Designing a minibinder against a Rhizobium RelE/ParE toxin

A strand offers backbone hydrogen bonds, while the helices beside it mix greasy side chains with charged ones. How can a binder cover the grease without stranding polar groups away from water? That is the problem at this site on a type II toxin-antitoxin system RelE/ParE family toxin from an unclassified Rhizobium. All structures and binding outcomes here are computed predictions, untested by experiment.

The target sequence: MKRIVLSADAAGYIEREKAYLMKANPRAAATTLRRLQAAFRMLAAHPNAGSPVLPLTGRRRFVEAPYVIDYRVEADAILISAIRHGRQQGTVLDFDEDDDFEVPGDS

The starting binder, 73 residues long: SNILLAELEGGNAAILFADAHSADNIRELIEEVREVKREGRRVPNVFVDYTDEDLEDPEFRAALAELRRLVAQ

Structure prediction before any mutation:
Amino acid sequence: MKRIVLSADAAGYIEREKAYLMKANPRAAATTLRRLQAAFRMLAAHPNAGSPVLPLTGRRRFVEAPYVIDYRVEADAILISAIRHGRQQGTVLDFDEDDDFEVPGDS
Amino acid sequence: SNILLAELEGGNAAILFADAHSADNIRELIEEVREVKREGRRVPNVFVDYTDEDLEDPEFRAALAELRRLVAQ
């Protein structure tokens, strides 16, 4: 399996997301960390599981909803360049109702 | 293994992720943290996935507390 290497931006995102969720919803913090860990294991074992972002750049993107992971593949490492929350960028925030949403959203 | 090590760019630090459901699992993680520190790298955080049932075991709680002290150093 390839090694996982985090950029400063990716590591900072993980720390800030954990801190935010622990204050607001500790169960969600645990779920988030489990999803990120699973995603990193998937990429370490299957470097091409994500999709190319731009031709010829080597940049790839893997989605582990609700997170989007930007990364590159090297001979012995997966370089995680950024992590972000995809729903915040593409979803109307107060759409809901409900508690939630109609999408079957458990993973 | 149940432990994933993620290095930070620059090579001076690592973050560890683990699924741990017994005191022995936590002790294995403690040893991994010690090894990383012995190699001269910081461990600014360790993320452990466990259940509320795991917390019912006093040995698990004690091991988890030891891990947290080690990471806080």

Each round mutates the running best binder and is judged against it.

The binder's L8 starts out grazing target L6 and A11, its N45 grazes target E15, and its V48 has no steady partner. Does L8→D/N45→R/V48→L improve the fit? Yes, predicted binding improves, and all three mutations carry forward. R45 forms a salt bridge with target E15, D8 and L48 make light contacts, and binder I15 and F17 settle against target L6. The charge pair is a plausible contributor, though no mutation is tested alone.

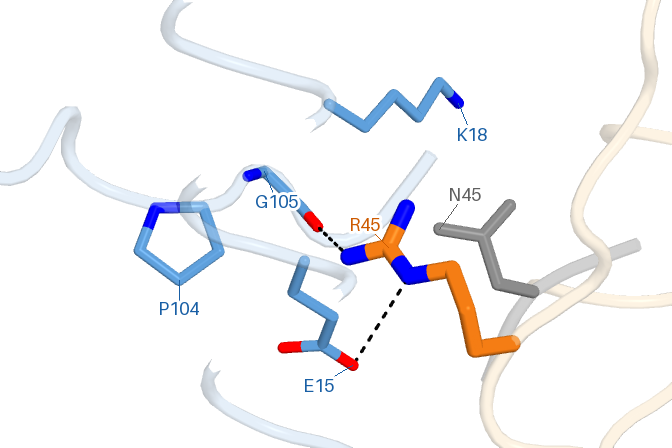
N45→R, with the old side chain in gray, the new one in orange, and target E15, K18, P104 and G105 in blue. Each close-up shows one of several predicted models, with close polar atoms joined by dashes; the text follows the consensus of the predictions, so the two can differ.

L4, on the binder's first strand, nestles against target Q37, F40 and R41. Is the L4→G variant worse at binding than the running best? Yes, it is predicted to be far worse. Glycine only skims Q37 and R41 and loses F40, while binder I15 and F17 come away from target L6. Removing the leucine probably costs buried nonpolar surface and loosens the strand.

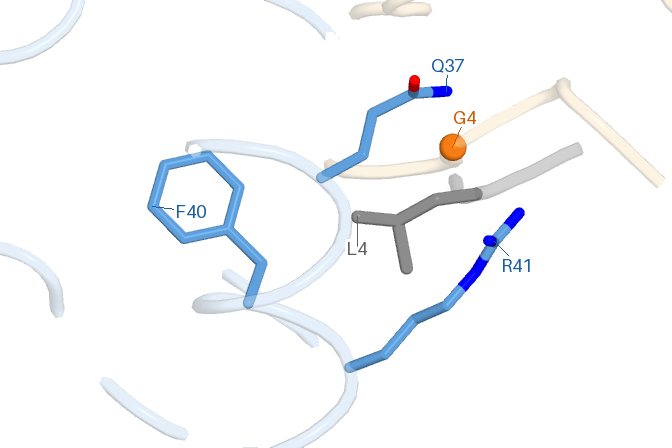
L4→G beside target Q37, F40 and R41.

The binder's second strand presses F17 against target L6, I14, Q37 and F40, while its loop residue P44 makes no lasting contact. True or false: F17→V/P44→A binds less tightly than the running best. False; it is predicted to bind more tightly, and both mutations stay. V17 only brushes target L33 and Q37, and A44 remains out of contact. Binder L16, however, now meets target F40 and makes a backbone hydrogen bond to target Q37, so the strand may be seating better.

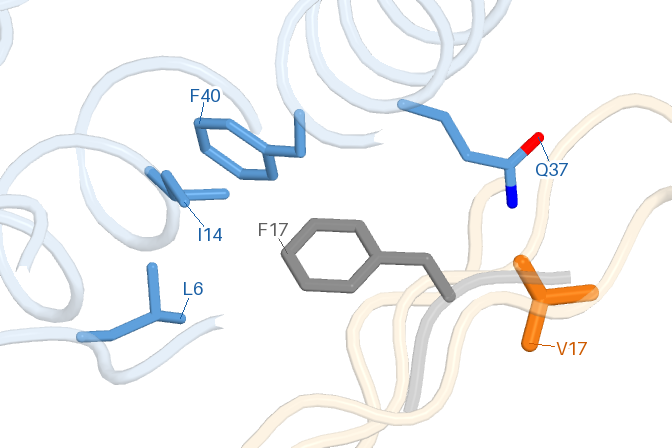
F17→V among target L6, I14, Q37 and F40.

Binder A6 rests on target I4. Its neighbor E7 lies against target R3 and V5, forms a salt bridge with R3, and pairs backbones with target I4 and L6. Binder L48 grazes target K18 and L33. If A6→Q/E7→V/L48→F were made, would binding suffer? Yes, predicted binding suffers badly, and no reliable bound arrangement emerges. Losing the salt bridge or crowding the paired strands could be responsible.

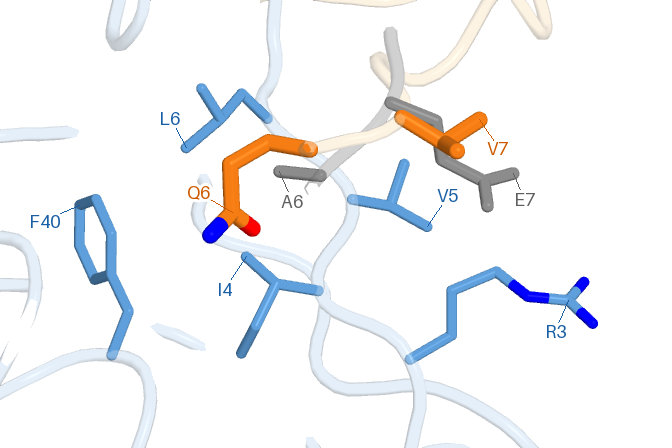
E7→V and A6→Q with target R3, I4, V5, L6 and F40.

In a binder loop, D49 contacts target M22, A29, A30 and L33 and hydrogen-bonds to the A30 backbone. Binder D8 skims target V5 and L6, and the binder's helical E39 has no steady partner. Does D8→L/E39→Q/D49→T improve complementarity? No, predicted binding is about the same, so the running best stands. T49 adds target K18 but loses the hydrogen bond, while binder E9 gains backbone pairing with target L6. Gains and losses may cancel.

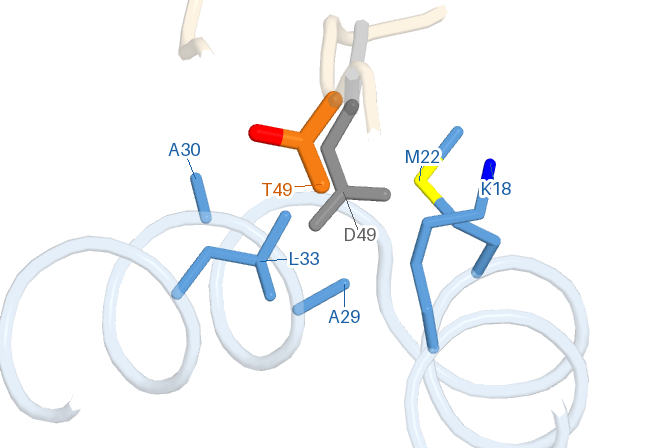
D49→T near target K18, M22, A29, A30 and L33.

Just past the lightly engaged D8, the binder's loop residue E9 leans on target S7 and L79. Is D8→I/E9→D a poorer binder than the running best? Yes, far poorer in the prediction, with no dependable placement on the target. A branched residue followed by a shorter acid might distort the end of the strand, but there are no contacts to confirm this.

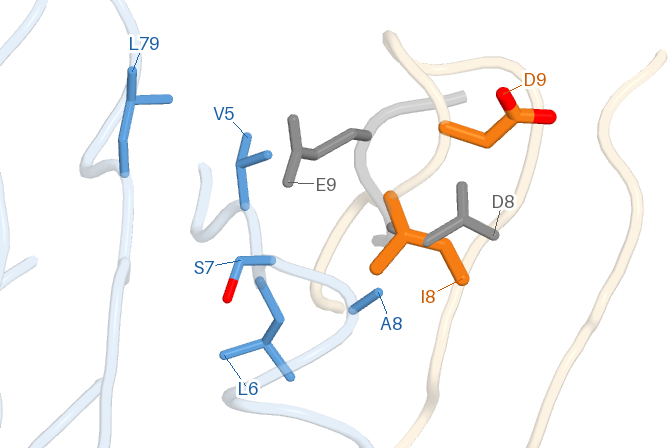
E9→D and D8→I alongside target V5, L6, S7, A8 and L79.

Binder L4 covers target Q37, F40 and R41, and binder A6 sits on target I4. True or false: L4→Q/A6→R loosens the grip. True, computed binding is much weaker, and the binder finds no convincing position. Polar side chains probably suit the nonpolar I4 and F40 poorly, and arginine needs much more room than alanine.

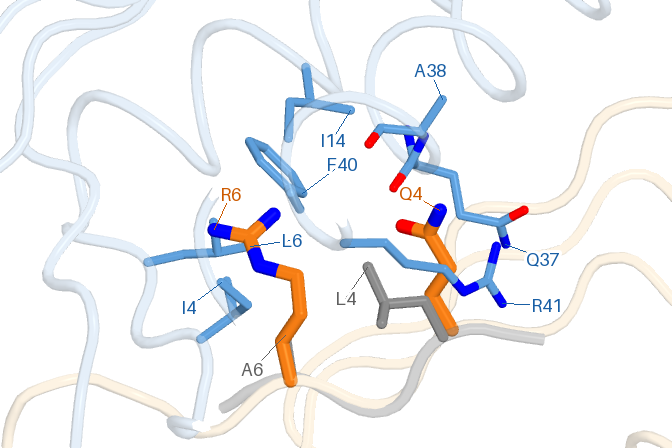
L4→Q and A6→R, overlaid on the earlier design's pose, near target I4, L6, Q37, F40 and R41.

The binder's loop residue D19 forms a salt bridge with target R34, while V46 on its third strand has no regular contact. Would binding suffer with D19→A/V46→A? Yes, the predicted loss is large. A19 merely grazes target Q37, and binder L16 loses its hold on target Q37 and F40. Binder D49 picks up R34 instead, apparently without making up the difference. V46→A might also weaken the binder's own fold.

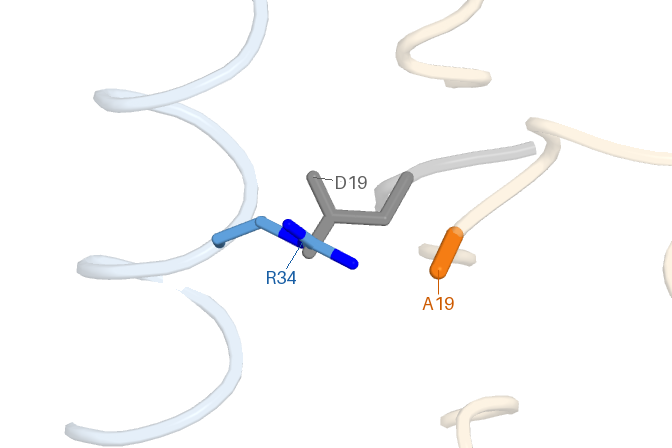
D19→A next to target R34.

F47, on the binder's third strand, lies against A11, I14 and E15 of a target helix. Does F47→V improve the fit? No, predicted binding worsens sharply, leaving no trustworthy model of the complex. Valine is still hydrophobic, but is probably too short to cover the surface that the ring reaches.

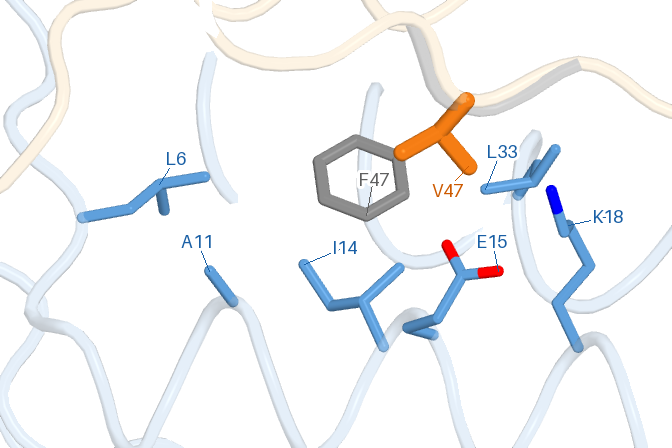
F47→V, overlaid on the earlier design's pose, with target L6, A11, I14, E15, K18 and L33.

At the binder's tip, the S1 backbone hydrogen-bonds to target R41, near where binder L4 meets target Q37, F40 and R41. Is S1→E/L4→H worse at binding than the running best? Yes, it is modelled as far worse. Both positions keep their partners, so the contacts don't explain the drop. Histidine may be too polar to replace leucine here.

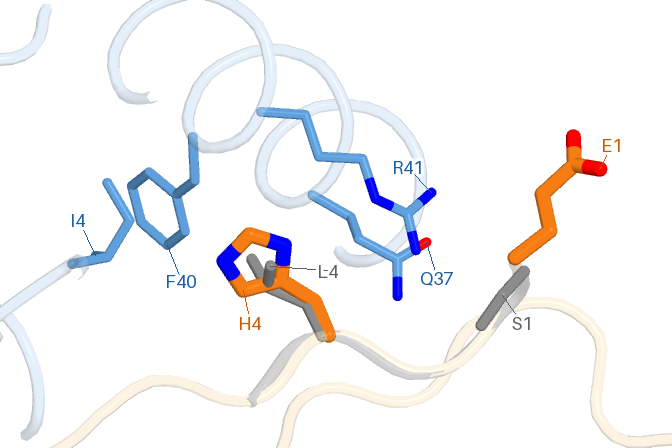
L4→H and S1→E beside target I4, Q37, F40 and R41.

Binder E9 contacts target S7 and L79, whereas binder V46 has no lasting partner on the target. True or false: E9→W/V46→Y binds less tightly than the running best. True, it is expected to bind far less tightly. W9 gives up S7 and L79 and only brushes target V5 and L6, while Y46 gains no steady contact. The bulky rings may fit poorly, either at the interface or within the binder.

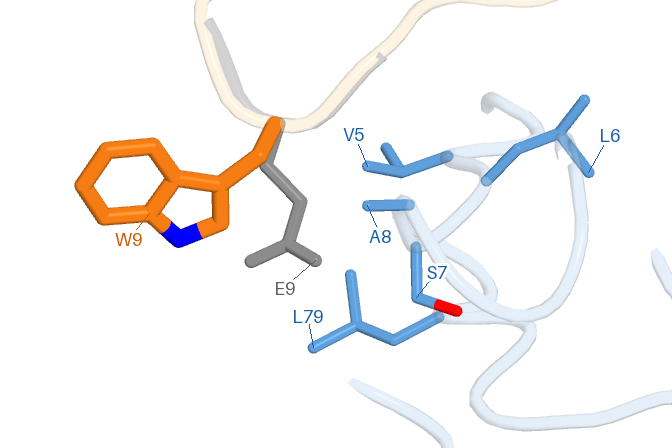
E9→W near target V5, L6, S7, A8 and L79.

Binder I3 and L16 make backbone hydrogen bonds to target R41 and Q37, respectively. L16 also touches target F40, and binder A18 rests on target R34. If I3→S/L16→T/A18→T were made, would binding suffer? Yes, predicted binding falls steeply, and the binder's position becomes uncertain. Making these nonpolar side chains polar may undermine the interface, the binder's fold or both.

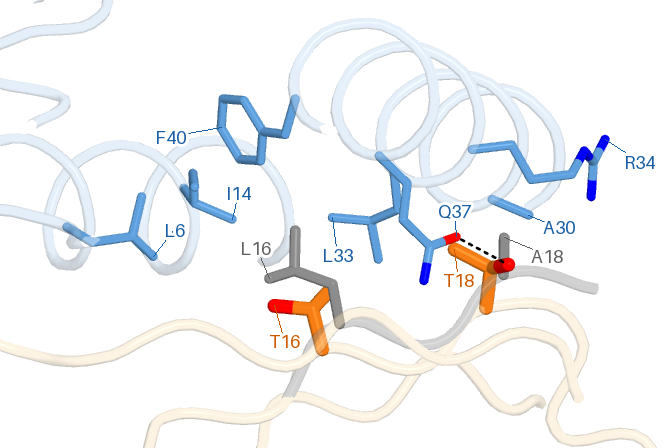
A18→T and L16→T with target A30, L33, R34, Q37 and F40.

Binder D49 lies against target M22, A29, A30 and L33, with a hydrogen bond to the A30 backbone. Does D49→S improve complementarity? Yes, modelled binding improves, and this becomes the running best. S49 keeps the hydrogen bond and the packing with M22 and A29, and binder Y50 now reaches M22 too. A small, neutral hydroxyl probably suits this nonpolar patch better than a charge. Threonine is also neutral, but in its three-mutation variant it lacks that hydrogen bond.

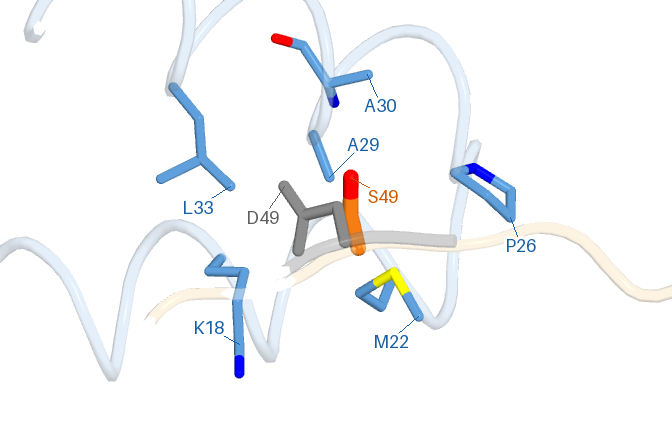
D49→S among target K18, M22, P26, A29, A30 and L33.

By this point binder R45 rests on target A11, close to where binder F47 covers target A11, I14 and E15. Is R45→A/F47→M worse at binding than the running best? Yes, the prediction is worse. M47 keeps the ring's partners, while A45 leaves A11 and only skims target E15 and G105. Flexible methionine may fill the space less well than a flat ring, or the missing arginine may be the cost.

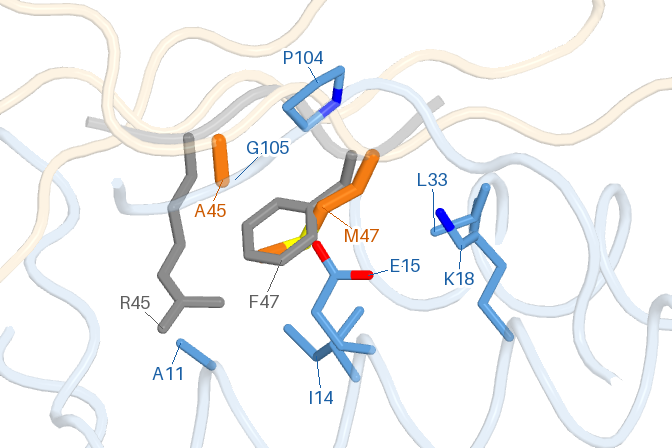
F47→M and R45→A beside target A11, I14, E15, K18 and G105.

Binder A18 sits against target R34, binder D19 forms a salt bridge with that same arginine, and binder R45 touches target A11. True or false: A18→I/D19→L/R45→S weakens binding. True, the computed loss is large. I18 spreads over target A30, R34 and Q37, and L19 meets A30, but the salt bridge is gone and S45 has no steady partner. Added grease apparently cannot replace what the charged side chains supply.

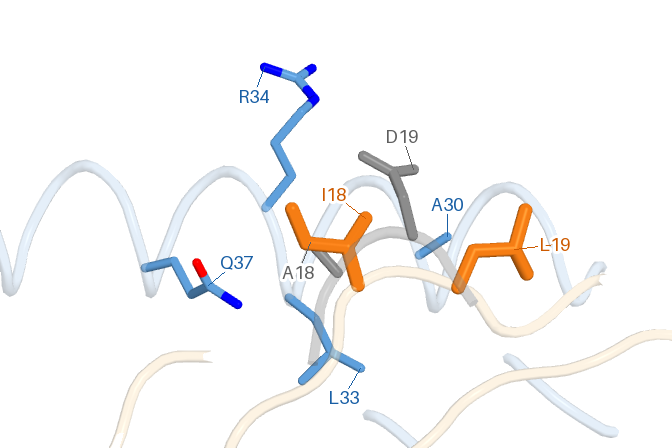
A18→I and D19→L alongside target A30, L33, R34 and Q37.

The ring of binder F47 spans target A11, I14 and E15. If F47→K were made, would binding suffer? Yes, predicted binding suffers greatly, and no credible complex emerges. Lysine could in principle pair with E15, but losing the ring and placing a charge beside I14 probably costs much more.

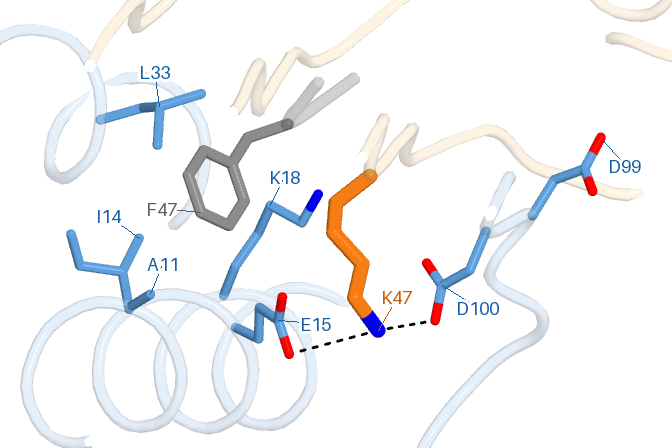
F47→K, overlaid on the earlier design's pose, near target A11, I14, E15, K18 and L33.

The best design overall carries L8→D/F17→V/P44→A/N45→R/V48→L/D49→S. It is predicted to bind far better than the starting binder, and its interface is modelled with confidence.

The final sequence: SNILLAEDEGGNAAILVADAHSADNIRELIEEVREVKREGRRVARVFLSYTDEDLEDPEFRAALAELRRLVAQ

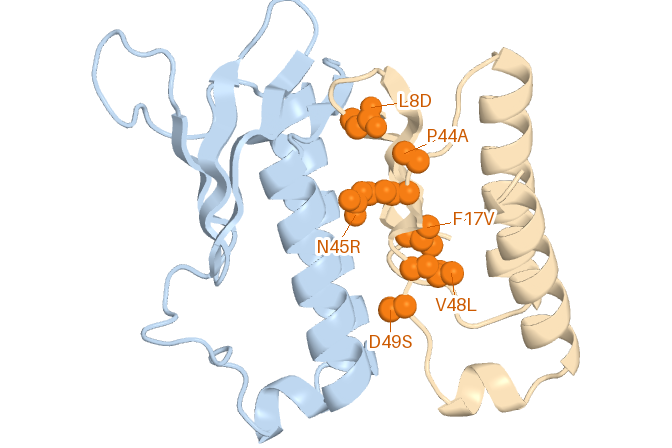
The whole final complex, with the target in pale blue, the binder in pale orange, and side chains that differ from the start as orange spheres.

The predictions favor a binder that pairs its first strand with the target's strand and covers the neighboring helices with nonpolar side chains. Binder E7 supplies the pairing, with backbone bonds to target I4 and L6 and a salt bridge to target R3. The clearest anchors are leucine at binder position 4, against target Q37, F40 and R41, and phenylalanine at position 47, against target A11, I14 and E15. At position 49, they favor a small, neutral serine that hydrogen-bonds to the backbone of target A30.

Evidence for the other binder positions comes from combined mutations and is less certain. It supports a small A6 on target I4, E9 beside target S7 and L79, L16 on target F40 with valine next to it at 17, an acidic D19 facing target R34, and arginine at 45. Above all, the predictions argue against shrinking either anchor or making it polar, and against trading the acids at 7 and 19 for nonpolar side chains.